The target is a STAS domain-containing protein from Defluviimonas.

Target sequence: MRDSEIPTKAIGGASELTLPARLDLTAACPLQDALLSHRGAALNVDAGAVEHLGTPCLQVLLAAAAEWRALRQHLDVTPMSEAFRDALRSFGLTPPDLAAHGSGEINVAGTCTSWA

Starting binder: SDSSEEAKDLIQLILNAMIPLLKNGKLTKKMVRKSMEEIKDMIKEFELDDEERKELKEQLKNFLSIIKARGDDSEAEEELIEMLEDIIDE

Computed backbone of the complex, before any changes:
């Protein structure tokens, strides 16, 4: 029987998005389109191959992080290449600025309600 | 033309991405300057005709009104307003 004994392959419904080496102005629209196609689901973004991160693409990623936070969804950019981290540093940003935690409102009140 | 539509779409993308950054206090003057330089370069590169320039100015004016209506007084917002007005007035 071909059952779904391998449920770990679909862990939490998280999607994966791998960024290309050059995230310049011409990549901004395709990047936004790719992010929007994953909207509403947990997303892992692989920036390990990035050799250049331009300002428009950085802004798209920051806006996506804000959107995922508003949706209470997980977003994480990992791994990050050294070039990617250098670009963040040049703007005074850190990796958490591109992250969203899926339980930003898992507070005491919400948890207590669930246990009732 | 296709080039004019591409320029307007890219400019709108850059502008729209600033809204959540302003809201979260993450928009810096450096980011504003780099983004506005990219917009200026696109305007120069795409060689817009008079009608296309008029359409772009309306697009920028619409965005400017949204930013002013928010009422944030950050240095980055002030820089953004100033640079948008400069582009609109050219």
């Amino acid at each position: 029987m071909r059952d779904s004994e391998i449920p770990t392959k679909a862990i939490g419904g998280a999607s994966e998005l791998t960024l290309p080496a050059r995230l310049d102005l011409t990549a901004a629209c395709p990047l936004q389109d790719a992010l929007l196609s994953h909207r509403g689901a947990a997303l892992n973004v692989d920036a390990g191959a990035v050799e250049h991160l331009g300002t428009p693409c950085l802004q798209v990623l920051l806006a996506a992080a804000a959107e995922w936070r508003a949706l209470r969804q997980h977003l994480d950019v990992t791994p990050m290449s050294e070039a990617f981290r250098d670009a963040l540093r040049s703007f005074g940003l850190t990796p958490p600025d591109l992250a969203a935690h899926g339980s930003g409102e898992i507070n005491v009140a919400g948890t207590c309600t669930s246990w009732a | 033309s296709d080039s004019s539509e591409e320029a307007k779409d890219l400019i709108q993308l850059i502008l729209n991405a600033m809204i959540p950054l302003l809201k979260n206090g993450k928009l810096t003057k450096k980011m504003v300057r780099k983004s506005m330089e990219e917009i200026k370069d696109m305007i120069k590169e795409f060689e817009l005709d008079d009608e296309e320039r008029k359409e772009l100015k309306e697009q920028l004016k619409n965005f400017l009104s949204i930013i002013k209506a928010r009422g944030d007084d950050s240095e980055a917002e002030e820089e953004l307003i100033e640079m948008l007005e400069d582009i609109i007035d050219e």

All structures and effects described here come from a predictive model, not from measurement, and real binding may differ.

## Variant 1: K26R and S35P

We begin with K26R in a binder loop and S35P in helix 2, which together decreased predicted affinity. K26 had formed a salt bridge with target D97, and S35 a hydrogen bond to target Q59. The variant could not be placed reliably, so its contacts were unknown. Proline is a natural suspect, since it lacks serine's hydroxyl and disrupts helices. The starting design remained the incumbent, our best so far.

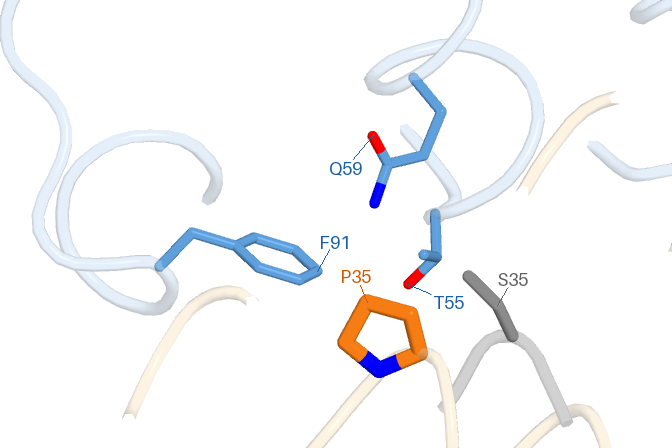
S35P near target T55, Q59 and F91, with the old side chain gray, the new one orange and target residues blue. The close-ups each come from a single predicted structure, whose polar contacts are dashed; the text counts only contacts that most of the models share.

## Variant 2: P20I and K34E

With P20I in helix 1 and K34E in helix 2, predicted affinity stayed about level. P20 had only grazed target A66, whereas isoleucine packed against both A63 and A66. Meanwhile, binder position 34 traded packing on target T55 and F91 for a hydrogen bond to T55. Perhaps the effects cancelled, or perhaps both were small. Neither edit was kept.

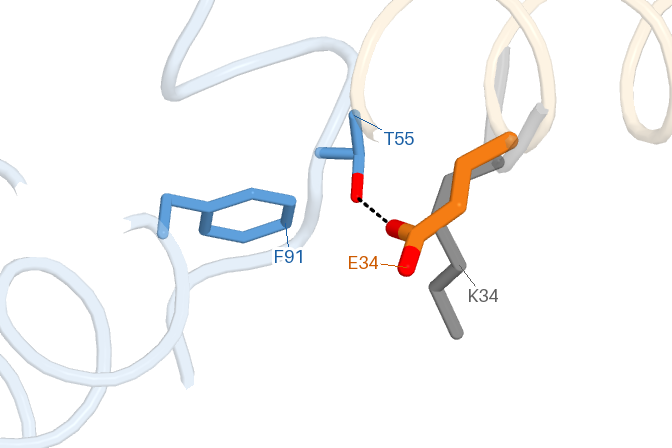
K34E beside target T55 and F91.

## Variant 3: M31A and K34R

Pairing M31A with K34R in helix 2 decreased predicted affinity. M31 had rested against target Q59 and F91, and K34 against T55 and F91. No dependable pose emerged, but alanine plausibly fell short of the surface that methionine had covered.

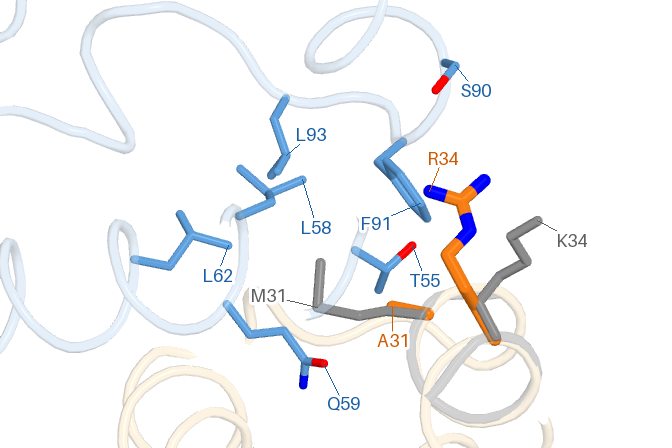
M31A and K34R overlaid on the incumbent's pose, near target T55, Q59 and F91.

## Variant 4: M18I and M31W

What about a larger residue there? M31W, with M18I in helix 1, also decreased predicted affinity, and left the binding geometry uncertain. M18 had merely brushed target Q59, while M31 had packed against it. A rigid indole may fit poorly where a flexible chain lay, though M18I could have contributed.

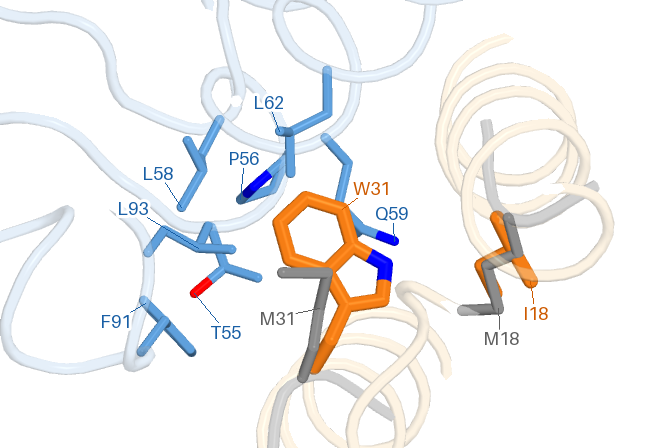
M31W and M18I overlaid on the incumbent's pose, near target Q59, L62 and F91.

## Variant 5: L10F

The lone edit L10F, in helix 1, brought a decrease in predicted affinity. Leucine had packed against target C29, and with phenylalanine the model found no convincing placement. Both residues are hydrophobic, so the trouble probably lay in the ring's size or shape.

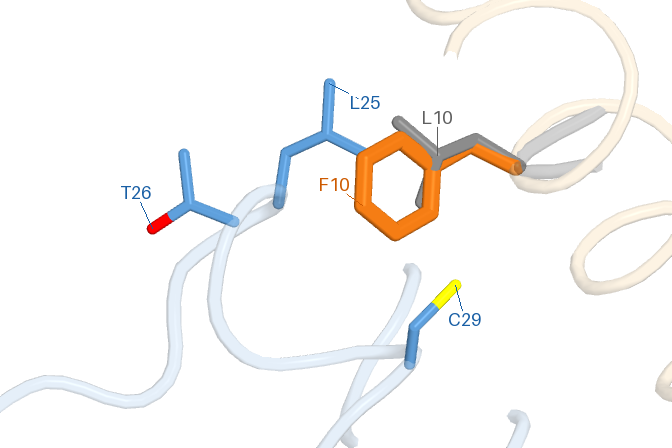
L10F overlaid on the incumbent's pose, near target L25, T26 and C29.

## Variant 6: L13T and M31R

Next came L13T in helix 1 and M31R in helix 2, and predicted affinity decreased. L13 had lain against target Q32 and V60, and M31 against Q59 and F91. The new contacts were unresolved, but both edits put polar groups where nonpolar ones had packed, and burying them may have been costly.

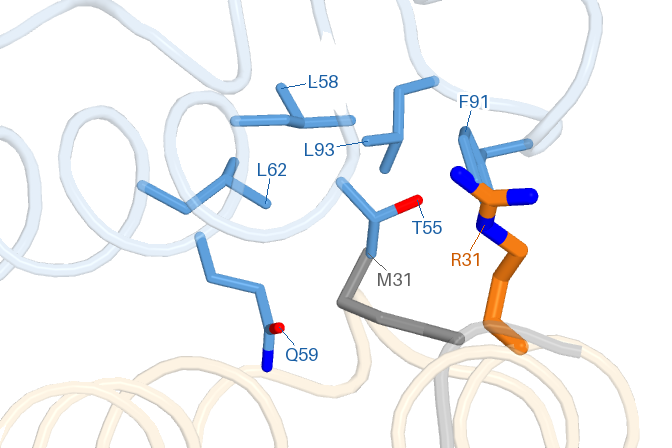
M31R overlaid on the incumbent's pose, near target L58, Q59 and F91.

## Variant 7: K26Y and K30F

K26Y and K30F turned two lysines aromatic, and predicted affinity decreased, with no trustworthy pose. K26 had paired with target D97, while K30, in helix 2, had donated a hydrogen bond to the backbone of target S90. Tyrosine has no positive charge and phenylalanine no side-chain donor, so either loss could have mattered.

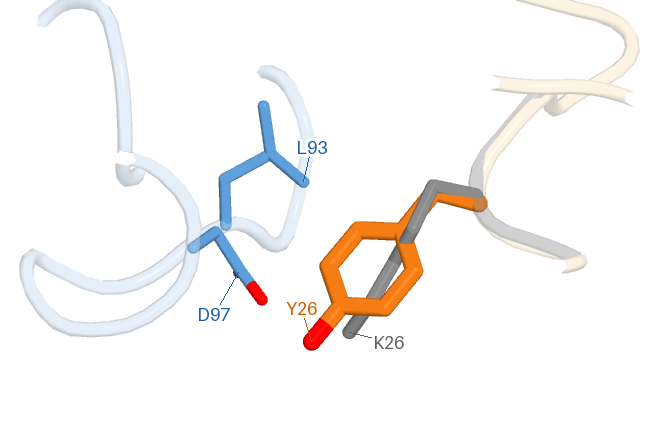
K26Y overlaid on the incumbent's pose, near target L93 and D97.

## Variant 8: I14V and L21Y

In helix 1, I14V and L21Y together decreased predicted affinity. I14 had packed against target P56, and L21 against target L62. Valine may have been too short or tyrosine too bulky, but the variant's placement was too uncertain to tell us.

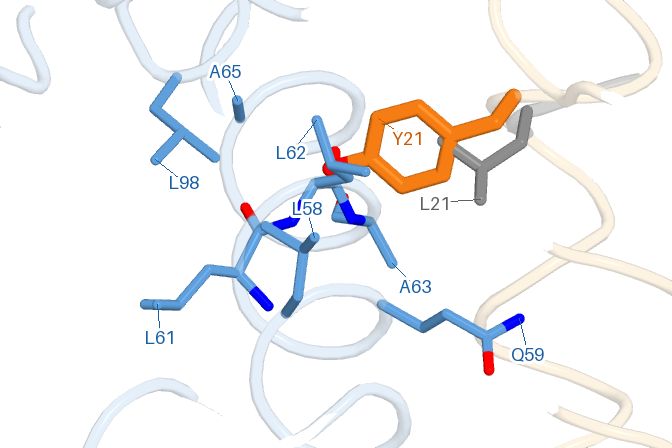
L21Y overlaid on the incumbent's pose, near target L58, L62 and A65.

## Variant 9: L13W

L13W, on its own, increased predicted affinity. Tryptophan kept leucine's contacts with target Q32 and V60 and reached further, to L36, A63 and A64. The binder shifted, and its L10 picked up packing against target Q32. The broad indole apparently covered a hydrophobic patch across the target's helices that leucine had only partly used. This variant became the incumbent.

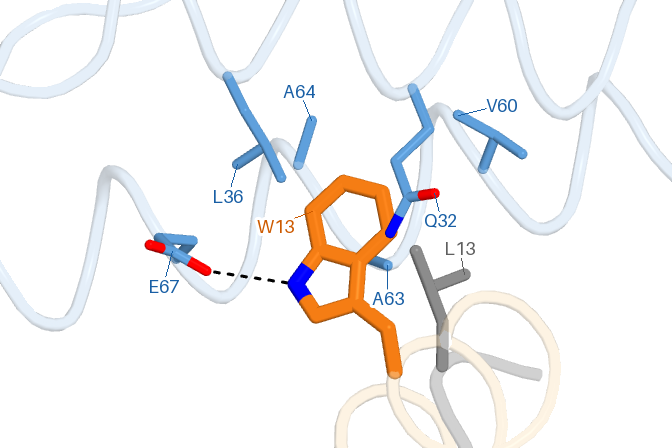
L13W near target Q32, L36, V60, A63 and A64, with the old binder overlaid on the new pose.

## Variant 10: A17S and M42T

Adding A17S and M42T decreased predicted affinity relative to the new incumbent. In helix 1, A17 had sat against target A63, and in helix 2, M42 had covered target L25 and P56. No reliable complex was predicted. Each edit brought a hydroxyl to a nonpolar contact, and threonine also had less reach, so both may have weakened packing.

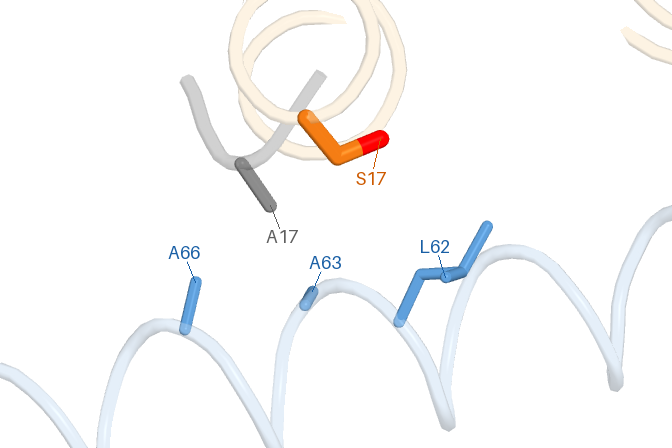
A17S overlaid on the incumbent's pose, near target L62, A63 and A66.

## Variant 11: P20I and E38D

P20I returned, now with E38D in helix 2, and predicted affinity increased greatly. P20 had made no consistent contact, whereas I20 packed against target A66. E38 had leaned on target T55 and P56, and the shorter aspartate kept only P56. The pose also moved: binder D9 gained a backbone hydrogen bond to target Q32, binder A17 met target Q59, and binder K26 met target L93.

The benefit may therefore have come from better seating overall. Recall that P20I had brought no net gain with a different partner and background, so we cannot credit either edit alone. Both were carried forward.

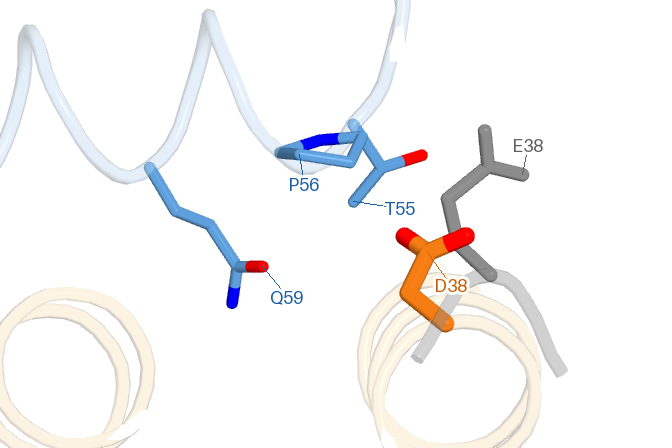
E38D beside target T55, P56 and Q59.

## Variant 12: K26D and S35Y

K26D with S35Y produced a large decrease in predicted affinity, and no credible pose. K26 had packed against target L93 and formed the salt bridge with D97, which an aspartate would be expected to repel. Tyrosine, for its part, was probably too large to reproduce the hydrogen bond from S35 to target Q59.

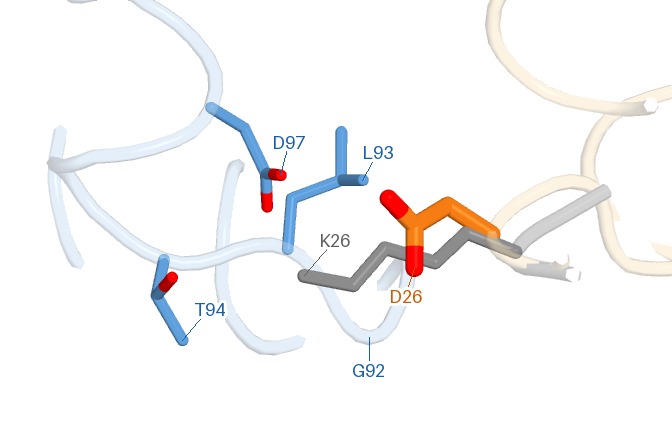
K26D overlaid on the incumbent's pose, near target L93, T94 and D97.

## Variant 13: A17M and K34Y

After A17M and K34Y, predicted affinity decreased sharply. Tyrosine packed against target T55 and F91, as lysine had. Methionine kept alanine's contact with target Q59 but exchanged L62 for V60, and the binder moved. Its W13 gained target A28, C29 and a hydrogen bond to Q32, but its L10 lost A28 and C29, and its D9 lost the backbone bond to Q32. One reading is that bulk at position 17 pushed helix 1 out of place.

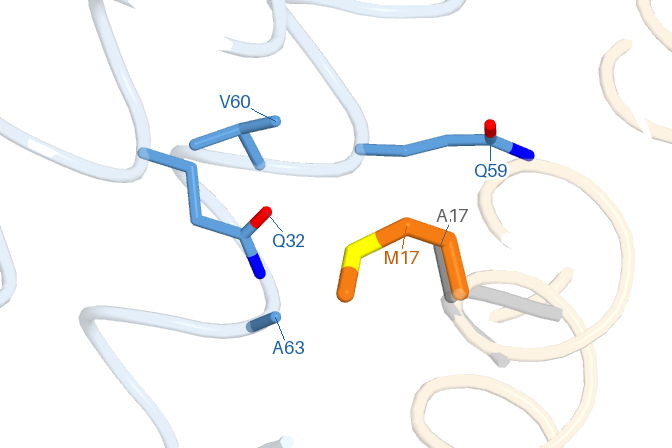
A17M near target Q59, V60 and A63, with the old binder overlaid on the new pose.

## Variant 14: D9S and K34G

D9S in helix 1 and K34G in helix 2 increased predicted affinity. Serine retained the backbone hydrogen bond to target Q32 and added one through its side chain. Glycine gave up lysine's packing on target T55 and F91, scarcely reaching T55.

Elsewhere, binder D38 gained a hydrogen bond to target T55, while binder A17 and M31 gained packing against target A63 and L58, respectively. Removing the lysine may have let its neighbours settle, but we cannot separate that from serine's contribution. Both edits joined the incumbent.

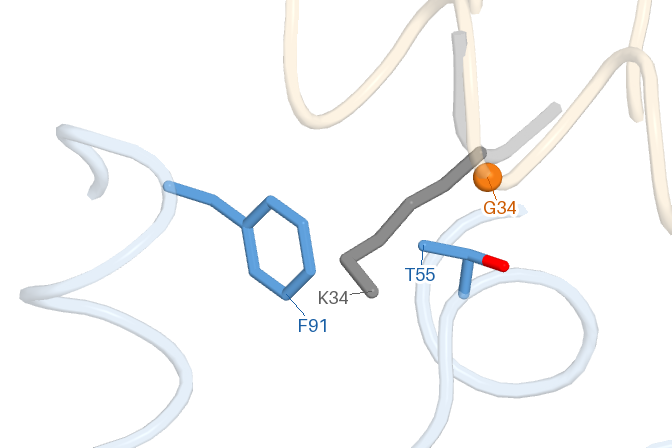
K34G beside target T55 and F91.

## Variant 15: M18G and M31I

With M18G and M31I, predicted affinity decreased. Position 18 only skimmed target Q59, before and after. M31, however, had spanned target T55, L58, Q59 and F91, and isoleucine held on to F91 alone. Binder A17 also lost target A63. The branched side chain seemed to lack methionine's reach, and glycine may have loosened helix 1.

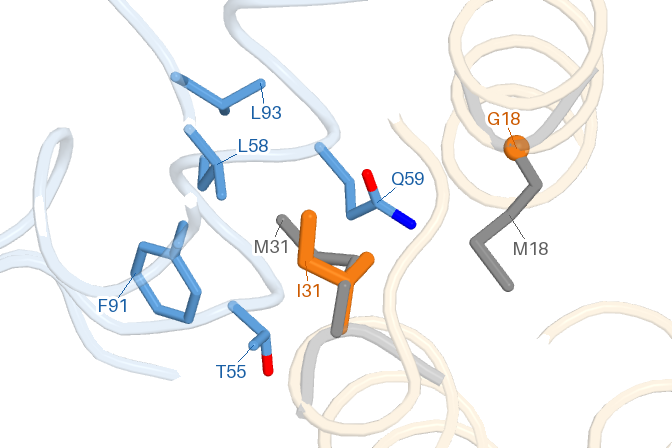
M31I and M18G with target T55, L58, Q59 and F91.

## Variant 16: A17T and D41E

A17T, together with D41E in helix 2, decreased predicted affinity steeply. Threonine still packed against target Q59 and L62 and formed hydrogen bonds to the backbone of Q59 and A63. E41 packed against target L25, which aspartate had hardly reached. However, binder I20 lost target A66, and binder E6 came close to the like-charged target D33. Those costs may have outweighed the gains: new hydrogen bonds do not guarantee a better design.

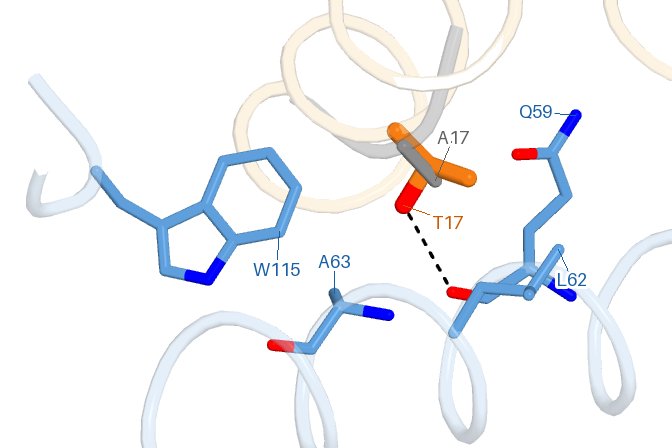
A17T beside target Q59, L62 and A63.

## Variant 17: W13Y and K26Y

W13Y and K26Y led to a large decrease in predicted affinity and left the pose in doubt. W13 had covered target Q32, L35, L36, V60, A63 and A64, probably more than a smaller, more polar ring could manage. K26Y also removed the charge that paired with target D97, so the blame may be shared.

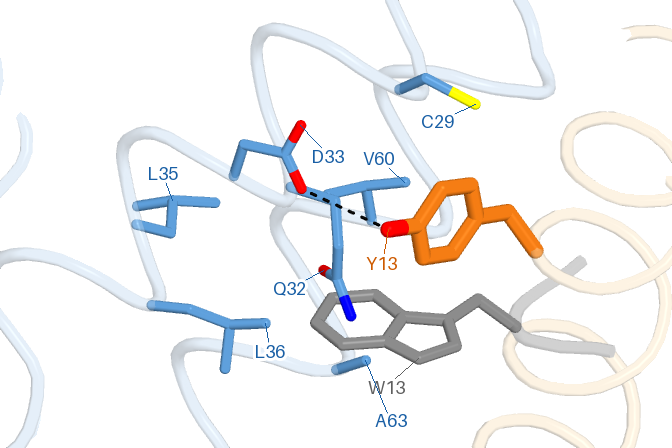
W13Y among target Q32, L35, L36, V60 and A63.

## Variant 18: L10V and D41S

L10V with D41S left predicted affinity essentially unchanged. Valine preserved leucine's packing against target A28 and C29 and added Q32, while position 41 remained at the fringe of target L25. Position 10 thus seemed to tolerate a smaller aliphatic residue. The incumbent stayed.

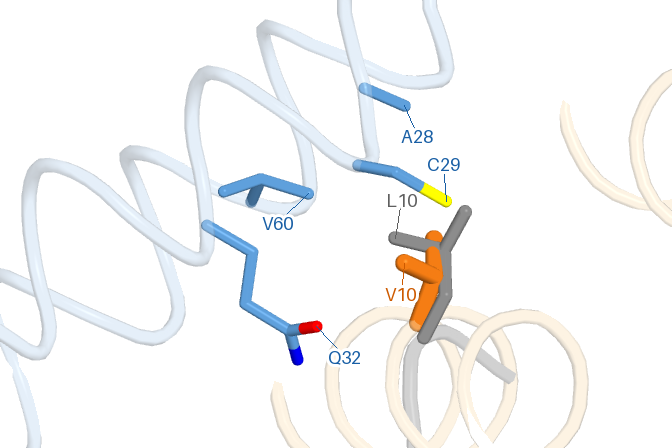
L10V beside target A28, C29 and Q32.

## What this target wants

The best design was variant 14, carrying D9S, L13W, P20I, K34G and E38D. Its predicted affinity was far above that of the start, and its interface was modelled with confidence.

Final binder: SDSSEEAKSLIQWILNAMIILLKNGKLTKKMVRGSMEDIKDMIKEFELDDEERKELKEQLKNFLSIIKARGDDSEAEEELIEMLEDIIDE

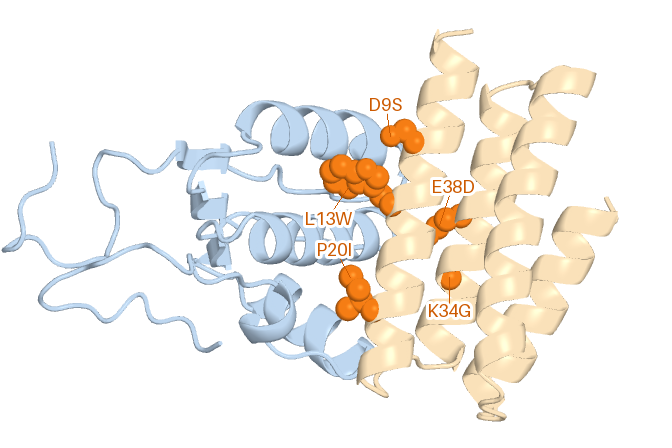
The final complex, with the target pale blue, the binder pale orange and side chains that differ from the start as orange spheres.

So what should we take away? On binder helix 1, the predictions favored tryptophan at 13, spread over the hydrophobic patch around target L36 and V60. This was the only gain traced to a single edit. They also favored alanine at 17, close against target Q59, L62 and A63, and leucine or valine at 10. Aliphatic residues at 14, 20 and 21 extended the packing, while serine at 9 hydrogen-bonded to target Q32.

In the binder's loop and helix 2, the favored design kept lysine at 26 for target D97, lysine at 30 for target S90, and flexible methionines at 31 and 42, reaching target F91 and L25, respectively. Short polar residues supplied hydrogen bonds, from serine at 35 to target Q59 and from aspartate at 38 to target T55. Position 34 could do without a side chain.

The predictions disfavored phenylalanine at 10, threonine or tyrosine at 13, and every variant that replaced binder A17, K26, M31 or S35. Apart from L10F, those warnings came from paired edits, so each is tentative. Overall, the predictions favored a broad ring where the target offered a broad hydrophobic surface, small residues where the helices came close, and matching polar partners around them.